The site on this target, a HybE family chaperone for [NiFe] hydrogenase assembly from Sphaerotilus, mixes aromatic and aliphatic side chains with charged groups and exposed backbone. A binder must cover the nonpolar surface without leaving the polar groups buried and unpaired. The binder here is a nanobody of 123 residues, numbered sequentially along the chain. All structures and changes in binding are computed, and none is measured.

Target sequence: MADRLEVLEATFRRIATTRMRGVPVLHAGLSVQAVGFVREPVAVGSKSASVALPMLMGVLVTPWFMNVLRLPVTPVADAAAAGLLPVGATAVRRYGAHPLDFLGAHEPSIGAFEQASLFSPMFGFADQPAAVATAREVLRLLRQPTTAEACA

Starting nanobody: QVQLQESGGGLVQAGGSLRLTCALSERTSKAGQTGWFRQPPGKEREFVASLSRTFGIVHYTDSVKGRFTISRDNAENTLYLQMNSLKTEDTAVYYCAADRRDKREFYVVYIYWGQGTQVTVSS

This is the structural model for those sequences.
Amino acid sequence: MADRLEVLEATFRRIATTRMRGVPVLHAGLSVQAVGFVREPVAVGSKSASVALPMLMGVLVTPWFMNVLRLPVTPVADAAAAGLLPVGATAVRRYGAHPLDFLGAHEPSIGAFEQASLFSPMFGFADQPAAVATAREVLRLLRQPTTAEACA
Amino acid sequence: QVQLQESGGGLVQAGGSLRLTCALSERTSKAGQTGWFRQPPGKEREFVASLSRTFGIVHYTDSVKGRFTISRDNAENTLYLQMNSLKTEDTAVYYCAADRRDKREFYVVYIYWGQGTQVTVSS
């Protein structure tokens, strides 16, 4: 997990200084940070009992976006083999009472993963602590049981 | 094709109120973040307010906090900006904005913009 998250952060720090260099949507007061990543229950993201890959879910904060990410604990190059969305494909995944629109993605150092946009661009955040606090609050809301679950 | 359409601008005296409306398309109604920017005379476009679709999390630039309220009617796919206690420095073209999620490189920020609506606050 920690090694996986270090690679995730390093990948997006590199993107920030290469692909995003000089782009005016970068927030100078923010940095790349993986927030609140934990293993998620298989039932949330998996449709197949024969492919039960351990998944991480959390929030990635960057100078230009804040997204929910889902990625296998072990890198997988082929999205279909992991039951993930192909690059560019979308699907709704529900966390508690909250439907999120996920997009399939791939980066060589990460493998296949999925992202759901929370904020883009990031100009509403004063600083990194504010962005991280929002990321943690989002995760708290996504991890709440629904009213139906609470009443059961 | 039109993705965002603003209305509700006009001339108002200082201390007055206006409500801006932005009609969202089916595509922009799915954006993770929608919001308002403005371009004052002779200045660059600046952030005003934003709203997260899933959680209703709002942000405001400091100069409008307590005076402006962003909100959304999901049934009507309509974004609003209620502007109260208007000041002459609020004079600008106001733009509705939505993030764009339909690109393979979705970590790159692309924004849909409306055509803008003029707000003029007279003393």

Each design modifies the running best, initially this nanobody, and is compared with it.

## Design 1

For Phe106 to Pro in CDR3, the model expects binding to rise. Proline touches the same target residues as phenylalanine: Leu103, Ala105 and Gln115. The contacts therefore do not explain the gain, though proline may hold the loop nearer its bound shape. The change is carried forward.

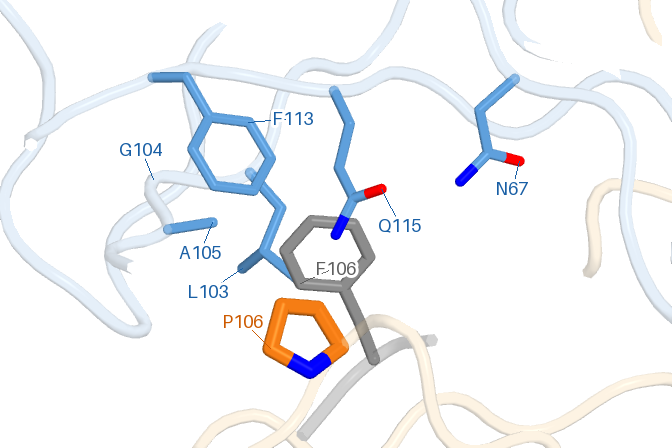
Phe106 to Pro near target Leu103, Ala105 and Gln115, with the old side chain gray, the new one orange and target residues blue. In every panel, a dashed line is a polar contact in that particular model; only those that persist from model to model count as bonds in the text.

## Design 2

Per the model, Phe55 to Ser in CDR2 with Arg104 to Asn in CDR3 probably impairs recognition of the target. No reliable complex emerges. Phe55 had covered target His98, Leu118, Val138, Leu141 and Leu142, whereas Arg104 only grazed target Val87. Removing the ring from that largely nonpolar patch is the likelier cause, although it is not tested alone.

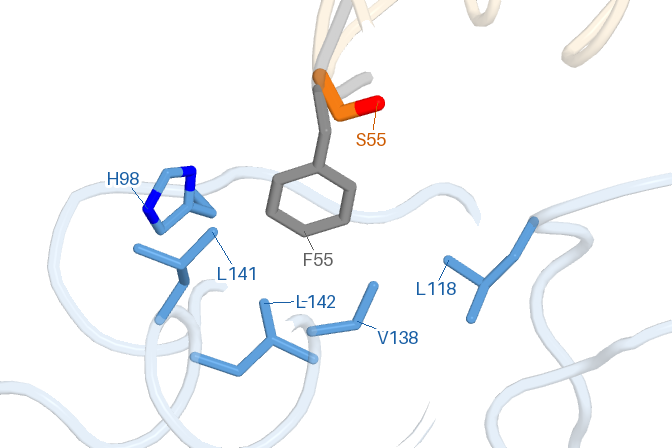
Phe55 to Ser, laid onto the earlier pose, near target His98, Leu118 and Leu142.

## Design 3

Relative to the running best, Ile57 to Arg with His59 to Arg is predicted to weaken the association greatly. Both original CDR2 residues lie against target Phe119, and His59 also meets Gly124 and Phe125. The variant cannot be placed with confidence, perhaps because two long, charged side chains suit this aromatic surface poorly.

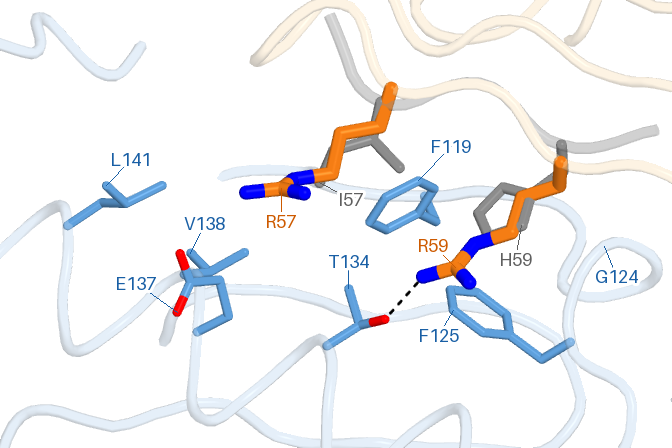
Ile57 to Arg and His59 to Arg near target Phe119, Gly124 and Phe125.

## Design 4

With Phe55 to Tyr and Glu105 to Arg, the binder is expected to bind far more weakly than the running best. Its pose is uncertain. Tyrosine would bring a hydroxyl to the nonpolar patch, and arginine would replace CDR3's salt bridge to target Arg19 with a like charge. Either could be responsible.

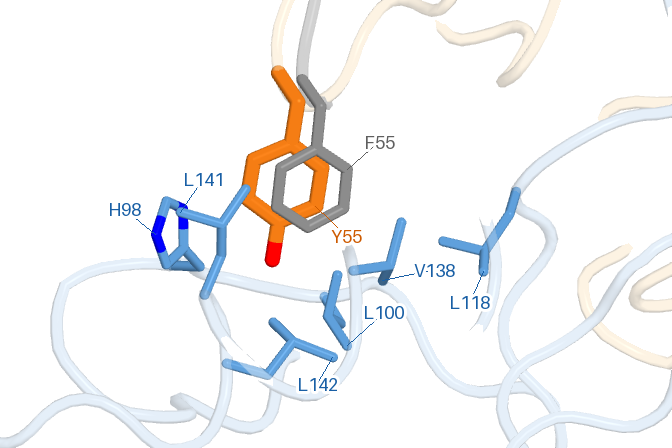
Phe55 to Tyr, laid onto the earlier pose, near target Leu118, Val138 and Leu141.

## Design 5

The changes are Tyr107 to Phe and Val108 to Pro, both in CDR3. The predicted verdict is a large loss, with no dependable pose. Binder Tyr107 had rested against target Phe12, Ile15 and Phe65 and hydrogen-bonded to target Glu107, a bond phenylalanine's side chain cannot make. Val108 had no stable contact, but proline there could distort the loop.

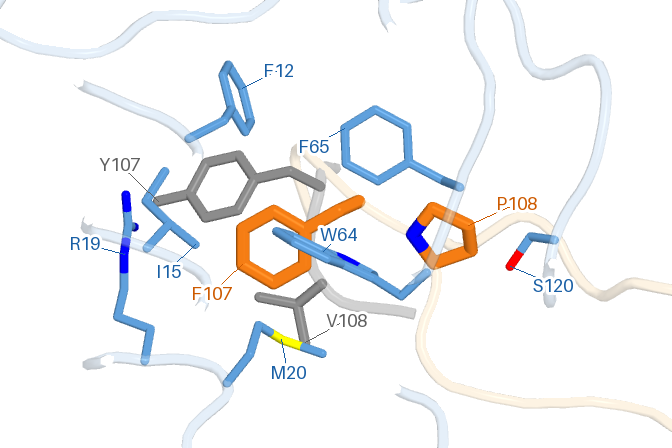
Tyr107 to Phe and Val108 to Pro near target Phe12, Ile15 and Phe65.

## Design 6

For Ser52 to Val in CDR2 with Glu105 to His, the model expects binding to fall. The complex is not confidently resolved. Valine adds bulk where serine adjoins target Phe119, and histidine gives up the negative charge that paired with target Arg19. Their effects cannot be separated here.

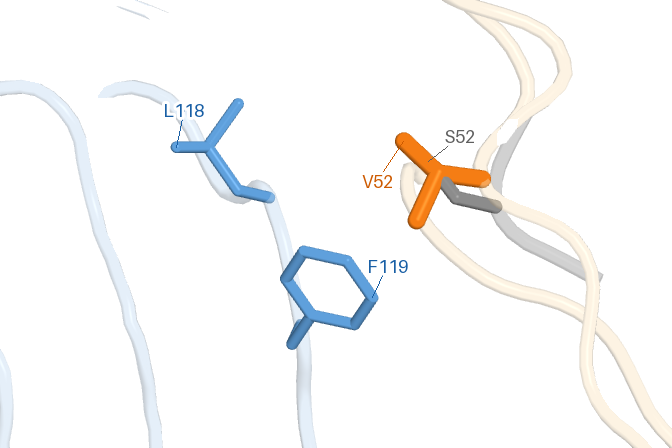
Ser52 to Val beside target Leu118 and Phe119.

## Design 7

Per the model, Gln33 to Asn in CDR1 with Phe55 to Ile probably leaves recognition intact. Asn33 stays against target Phe119 but trades hydrogen bonds to the backbone of Ser120 and Pro121 for one to Ser117. Ile55 retains only target His98. Binder Ser52 and Thr54 gain bonds to the backbone of target Leu118 and Ser117, respectively, which may compensate. Neither change is kept.

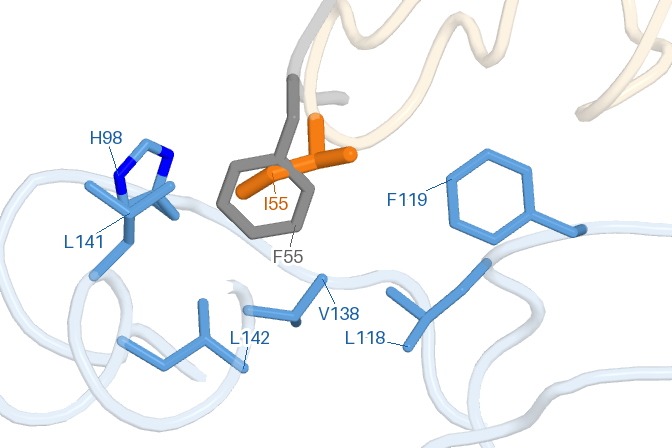
Phe55 to Ile near target His98, Leu118 and Val138.

## Design 8

Relative to the running best, Gly32 to Phe in CDR1 with Tyr107 to Arg is predicted to strengthen the association greatly. Glycine had hardly reached target Leu118, while the new ring lies against target Asp101 and Ser117. Binder Arg107 loses target Phe65 but keeps Phe12, Ile15 and the backbone bond to Trp64. It also forms a salt bridge with target Glu107, despite the nearby positive charge of Arg19. Added surface and charge pairing could each contribute, and both changes are carried forward.

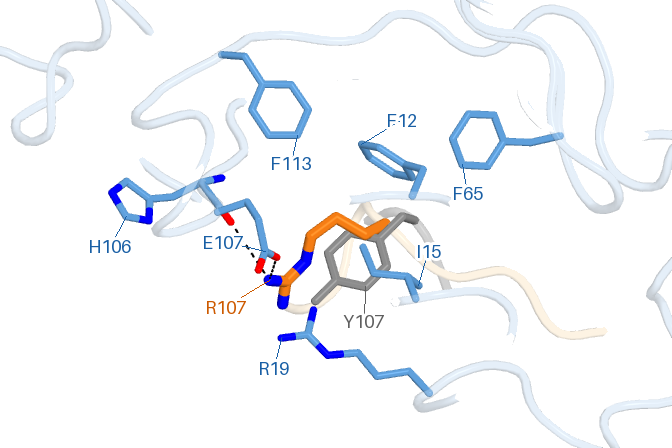
Tyr107 to Arg among target Phe12, Ile15, Arg19 and Glu107.

## Design 9

With Phe55 to Ile and Arg107 to Tyr, the binder is expected to bind far more weakly than the running best. Ile55 keeps target His98 and Leu118 but releases Val138, Leu141 and Leu142. Tyrosine exchanges the salt bridge for hydrogen bonds to target Arg19 and Glu107 and wider aromatic contact. The uncovered patch may be costly, though Ile55 was tolerated alongside Asn33 in design 7.

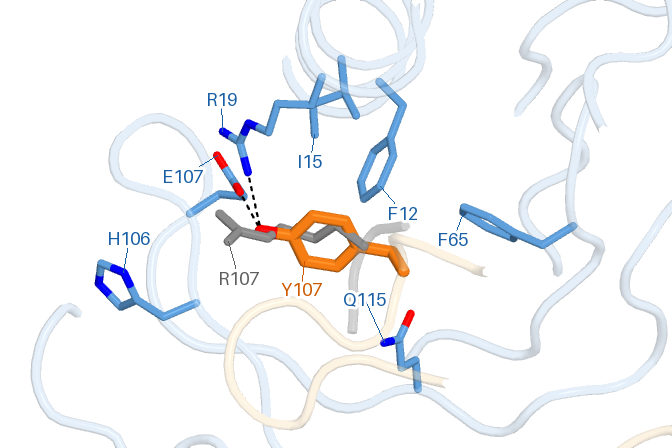
Arg107 to Tyr near target Arg19, Phe65 and Glu107.

## Design 10

The changes are Glu105 to Lys and Val109 to Ile in CDR3. The predicted verdict is a large loss, without a trustworthy pose. Glu105 now only brushes target Arg19, but lysine could still repel it. Isoleucine may crowd the place where valine meets target Trp64 and Ser120.

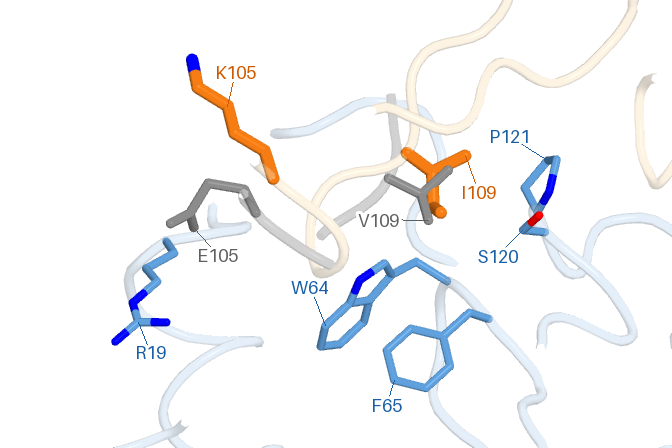
Glu105 to Lys and Val109 to Ile near target Arg19, Trp64 and Ser120.

## Design 11

For Ser52 to Val with Phe55 to Ile, the model expects binding to fall sharply. No convincing complex forms. The pair adds bulk beside target Phe119 and removes the ring that reached Val138, Leu141 and Leu142, plausibly unsettling CDR2 at both points.

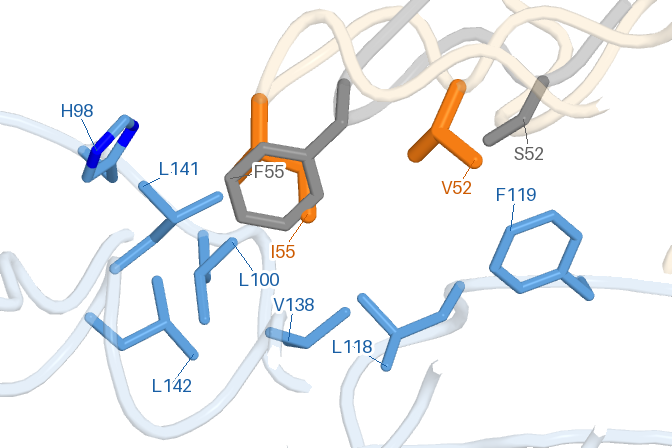
Ser52 to Val and Phe55 to Ile near target Phe119, Val138 and Leu142.

## Design 12

Per the model, Gln33 to Asn alone probably impairs recognition severely. The shorter amide still touches target Phe119 and Ser120 and hydrogen-bonds to Ser117 and Ser120, but loses the bond to the Pro121 backbone. Glutamine's reach may matter in this setting. The neutral result of design 7, with other residues at binder positions 32, 55 and 107, suggests that the cost depends on context.

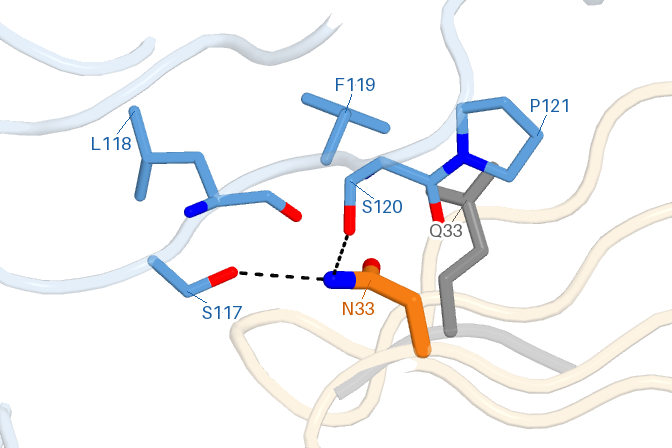
Gln33 to Asn near target Ser117, Ser120 and Pro121.

## Design 13

Relative to the running best, Thr54 to Ser in CDR2 is predicted to weaken the association greatly. Threonine hydrogen-bonds to the backbone of target Ser117 and leans on Leu118, whereas serine makes no lasting contact. Since both carry a hydroxyl, the methyl group probably supplies packing and orients the bond.

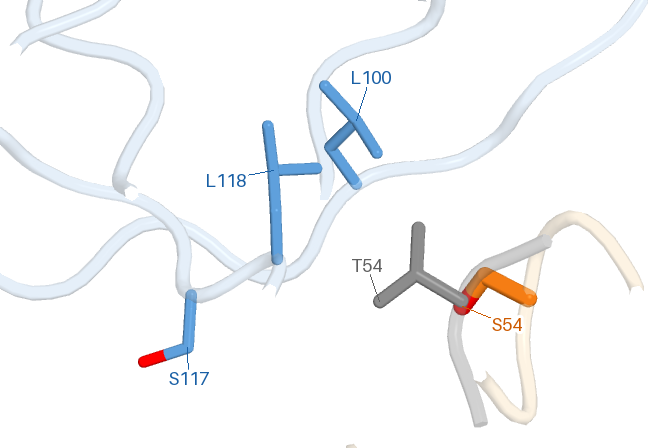
Thr54 to Ser beside target Ser117 and Leu118.

## Design 14

With Ile57 to Leu and Arg107 to Tyr, the binder is expected to bind far more weakly than the running best. Leucine keeps the contact with target Phe119, and tyrosine makes the same contacts as in design 9. Elsewhere, binder Phe32 leaves target Asp101, binder Asp99 leaves target Ser120, and binder Glu105 approaches the like charge of target Glu107. These shifts do not single out either change.

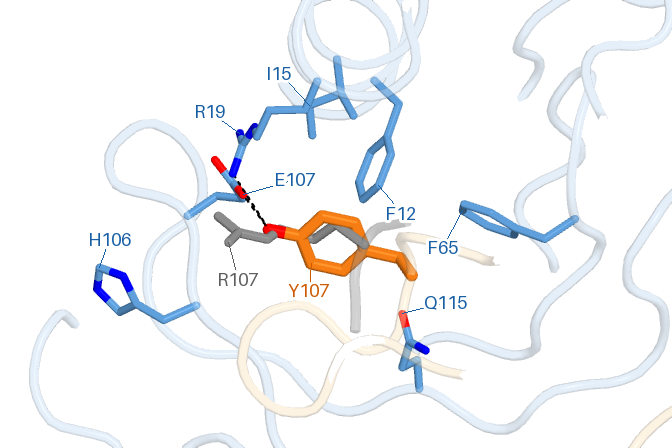
Arg107 to Tyr among target Phe12, Arg19 and Glu107.

## Design 15

The changes are Arg104 to Asp and Val109 to Pro. The predicted verdict is a large loss, and the pose is unreliable. Arg104 had only a marginal contact with target Val87, so proline disturbing the fit against target Trp64 and Ser120 is a plausible cause. The charge reversal may also contribute.

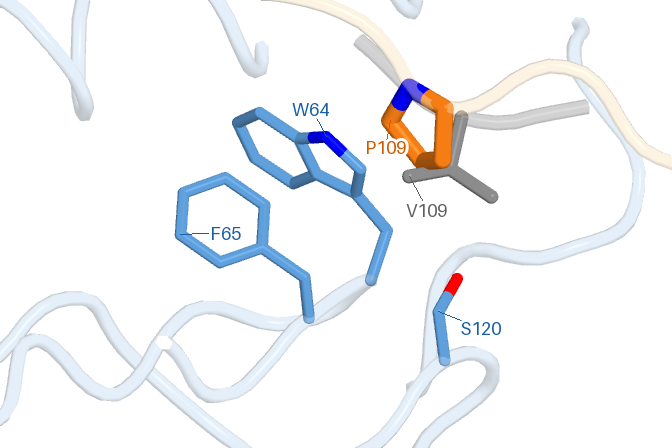
Val109 to Pro near target Trp64, Phe65 and Ser120.

## Design 16

For Arg107 to Tyr with Val108 to Leu, the model expects binding to rise. Tyrosine adds contact with target Phe65, Ala105 and Phe113, and hydrogen-bonds to target Glu107 and the His106 backbone. Leu108 meets target Arg19 and Met20, as valine now does in the running best, and binder Tyr110 also reaches Met20. Because tyrosine accompanied predicted losses in designs 9 and 14, leucine may help seat the loop, but it is not tested alone. Both changes are carried forward.

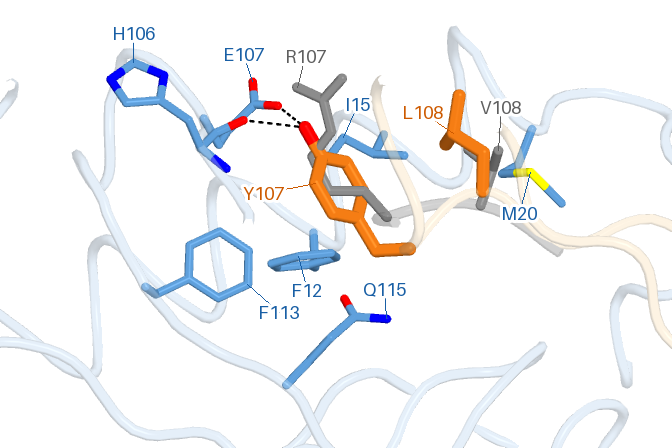
Arg107 to Tyr and Val108 to Leu near target Met20, His106, Glu107 and Phe113.

## Design 17

Per the model, Ser52 to Val with Ile57 to Leu probably impairs recognition severely. Both new residues still touch target Phe119, but the hydrogen bond from binder position 52 to the backbone of target Leu118 disappears. That is the clearest loss among the contacts.

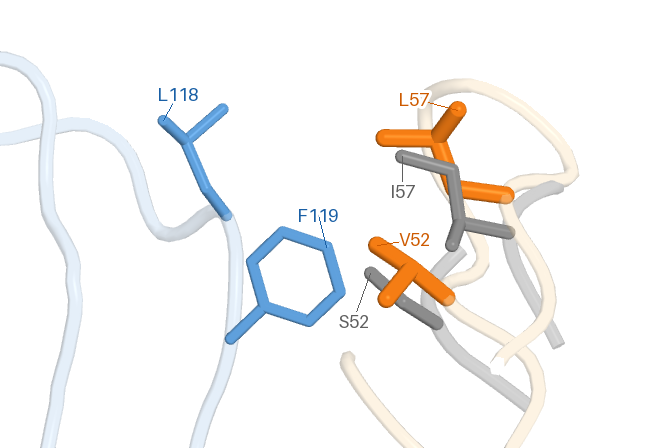
Ser52 to Val and Ile57 to Leu beside target Leu118 and Phe119.

## Design 18

Relative to the running best, Ser52 to Val alone is predicted to weaken the association greatly. Valine again touches target Phe119 but has no hydroxyl for the Leu118 backbone. This change is thus enough to account for a large drop in design 17, leaving the effect of Leu57 unresolved. A small, polar side chain appears to suit this position.

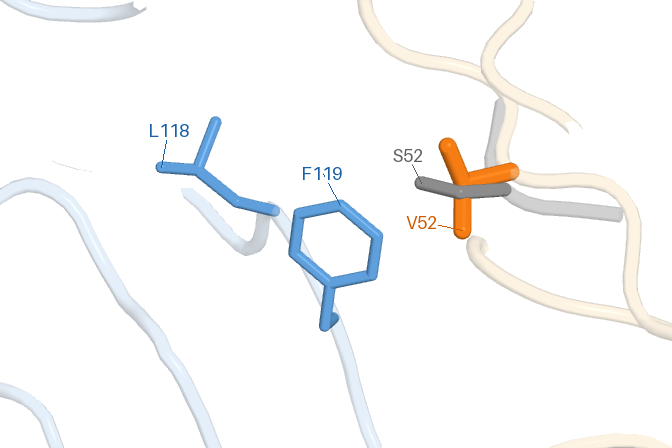
Ser52 to Val next to target Leu118 and Phe119.

## What the target wants

The best overall is design 16, which differs from the start by Gly32 to Phe, Phe106 to Pro and Val108 to Leu. It is predicted to bind far better than the starting nanobody, with a confidently modelled interface.

Final nanobody: QVQLQESGGGLVQAGGSLRLTCALSERTSKAFQTGWFRQPPGKEREFVASLSRTFGIVHYTDSVKGRFTISRDNAENTLYLQMNSLKTEDTAVYYCAADRRDKREPYLVYIYWGQGTQVTVSS

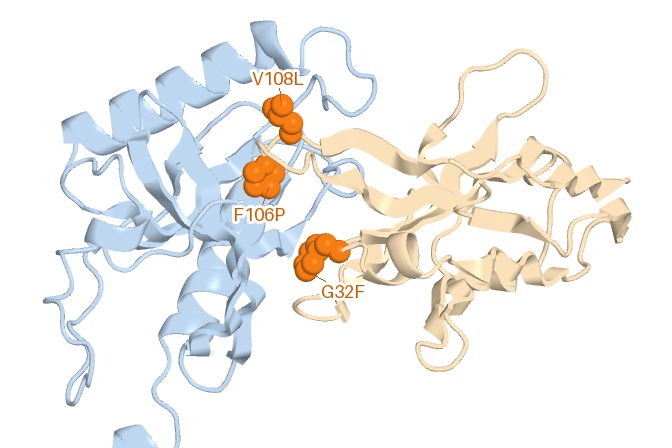
The final complex, with the target pale blue, the binder pale orange and side chains that differ from the start as orange spheres.

Along target Ser117 to Pro121, the predictions favor precisely sized polar side chains that reach the backbone: binder Gln33, Ser52 and Thr54. Around these, the preferred designs place Phe32 against target Ser117, Phe55 on the patch around target Val138 and Leu142, and Ile57 and His59 against target Phe119.

In CDR3, the predictions favor Pro106, a long or aromatic residue at 107 that meets target Phe12 and Ile15 while bonding to target Glu107, and an aliphatic residue at 108 beside target Met20. Tyrosine with leucine fares best at 107 and 108. Binder Glu105 pairs with target Arg19, and binder Val109 lies against target Trp64.

The clearest things to avoid, according to the predictions, are valine at 52, serine at 54 and, in the later background, asparagine at 33. Positive charge at 57, 59 or 105, proline at 108 or 109, and replacement of Phe55 are also suspect, though that evidence comes only from paired changes.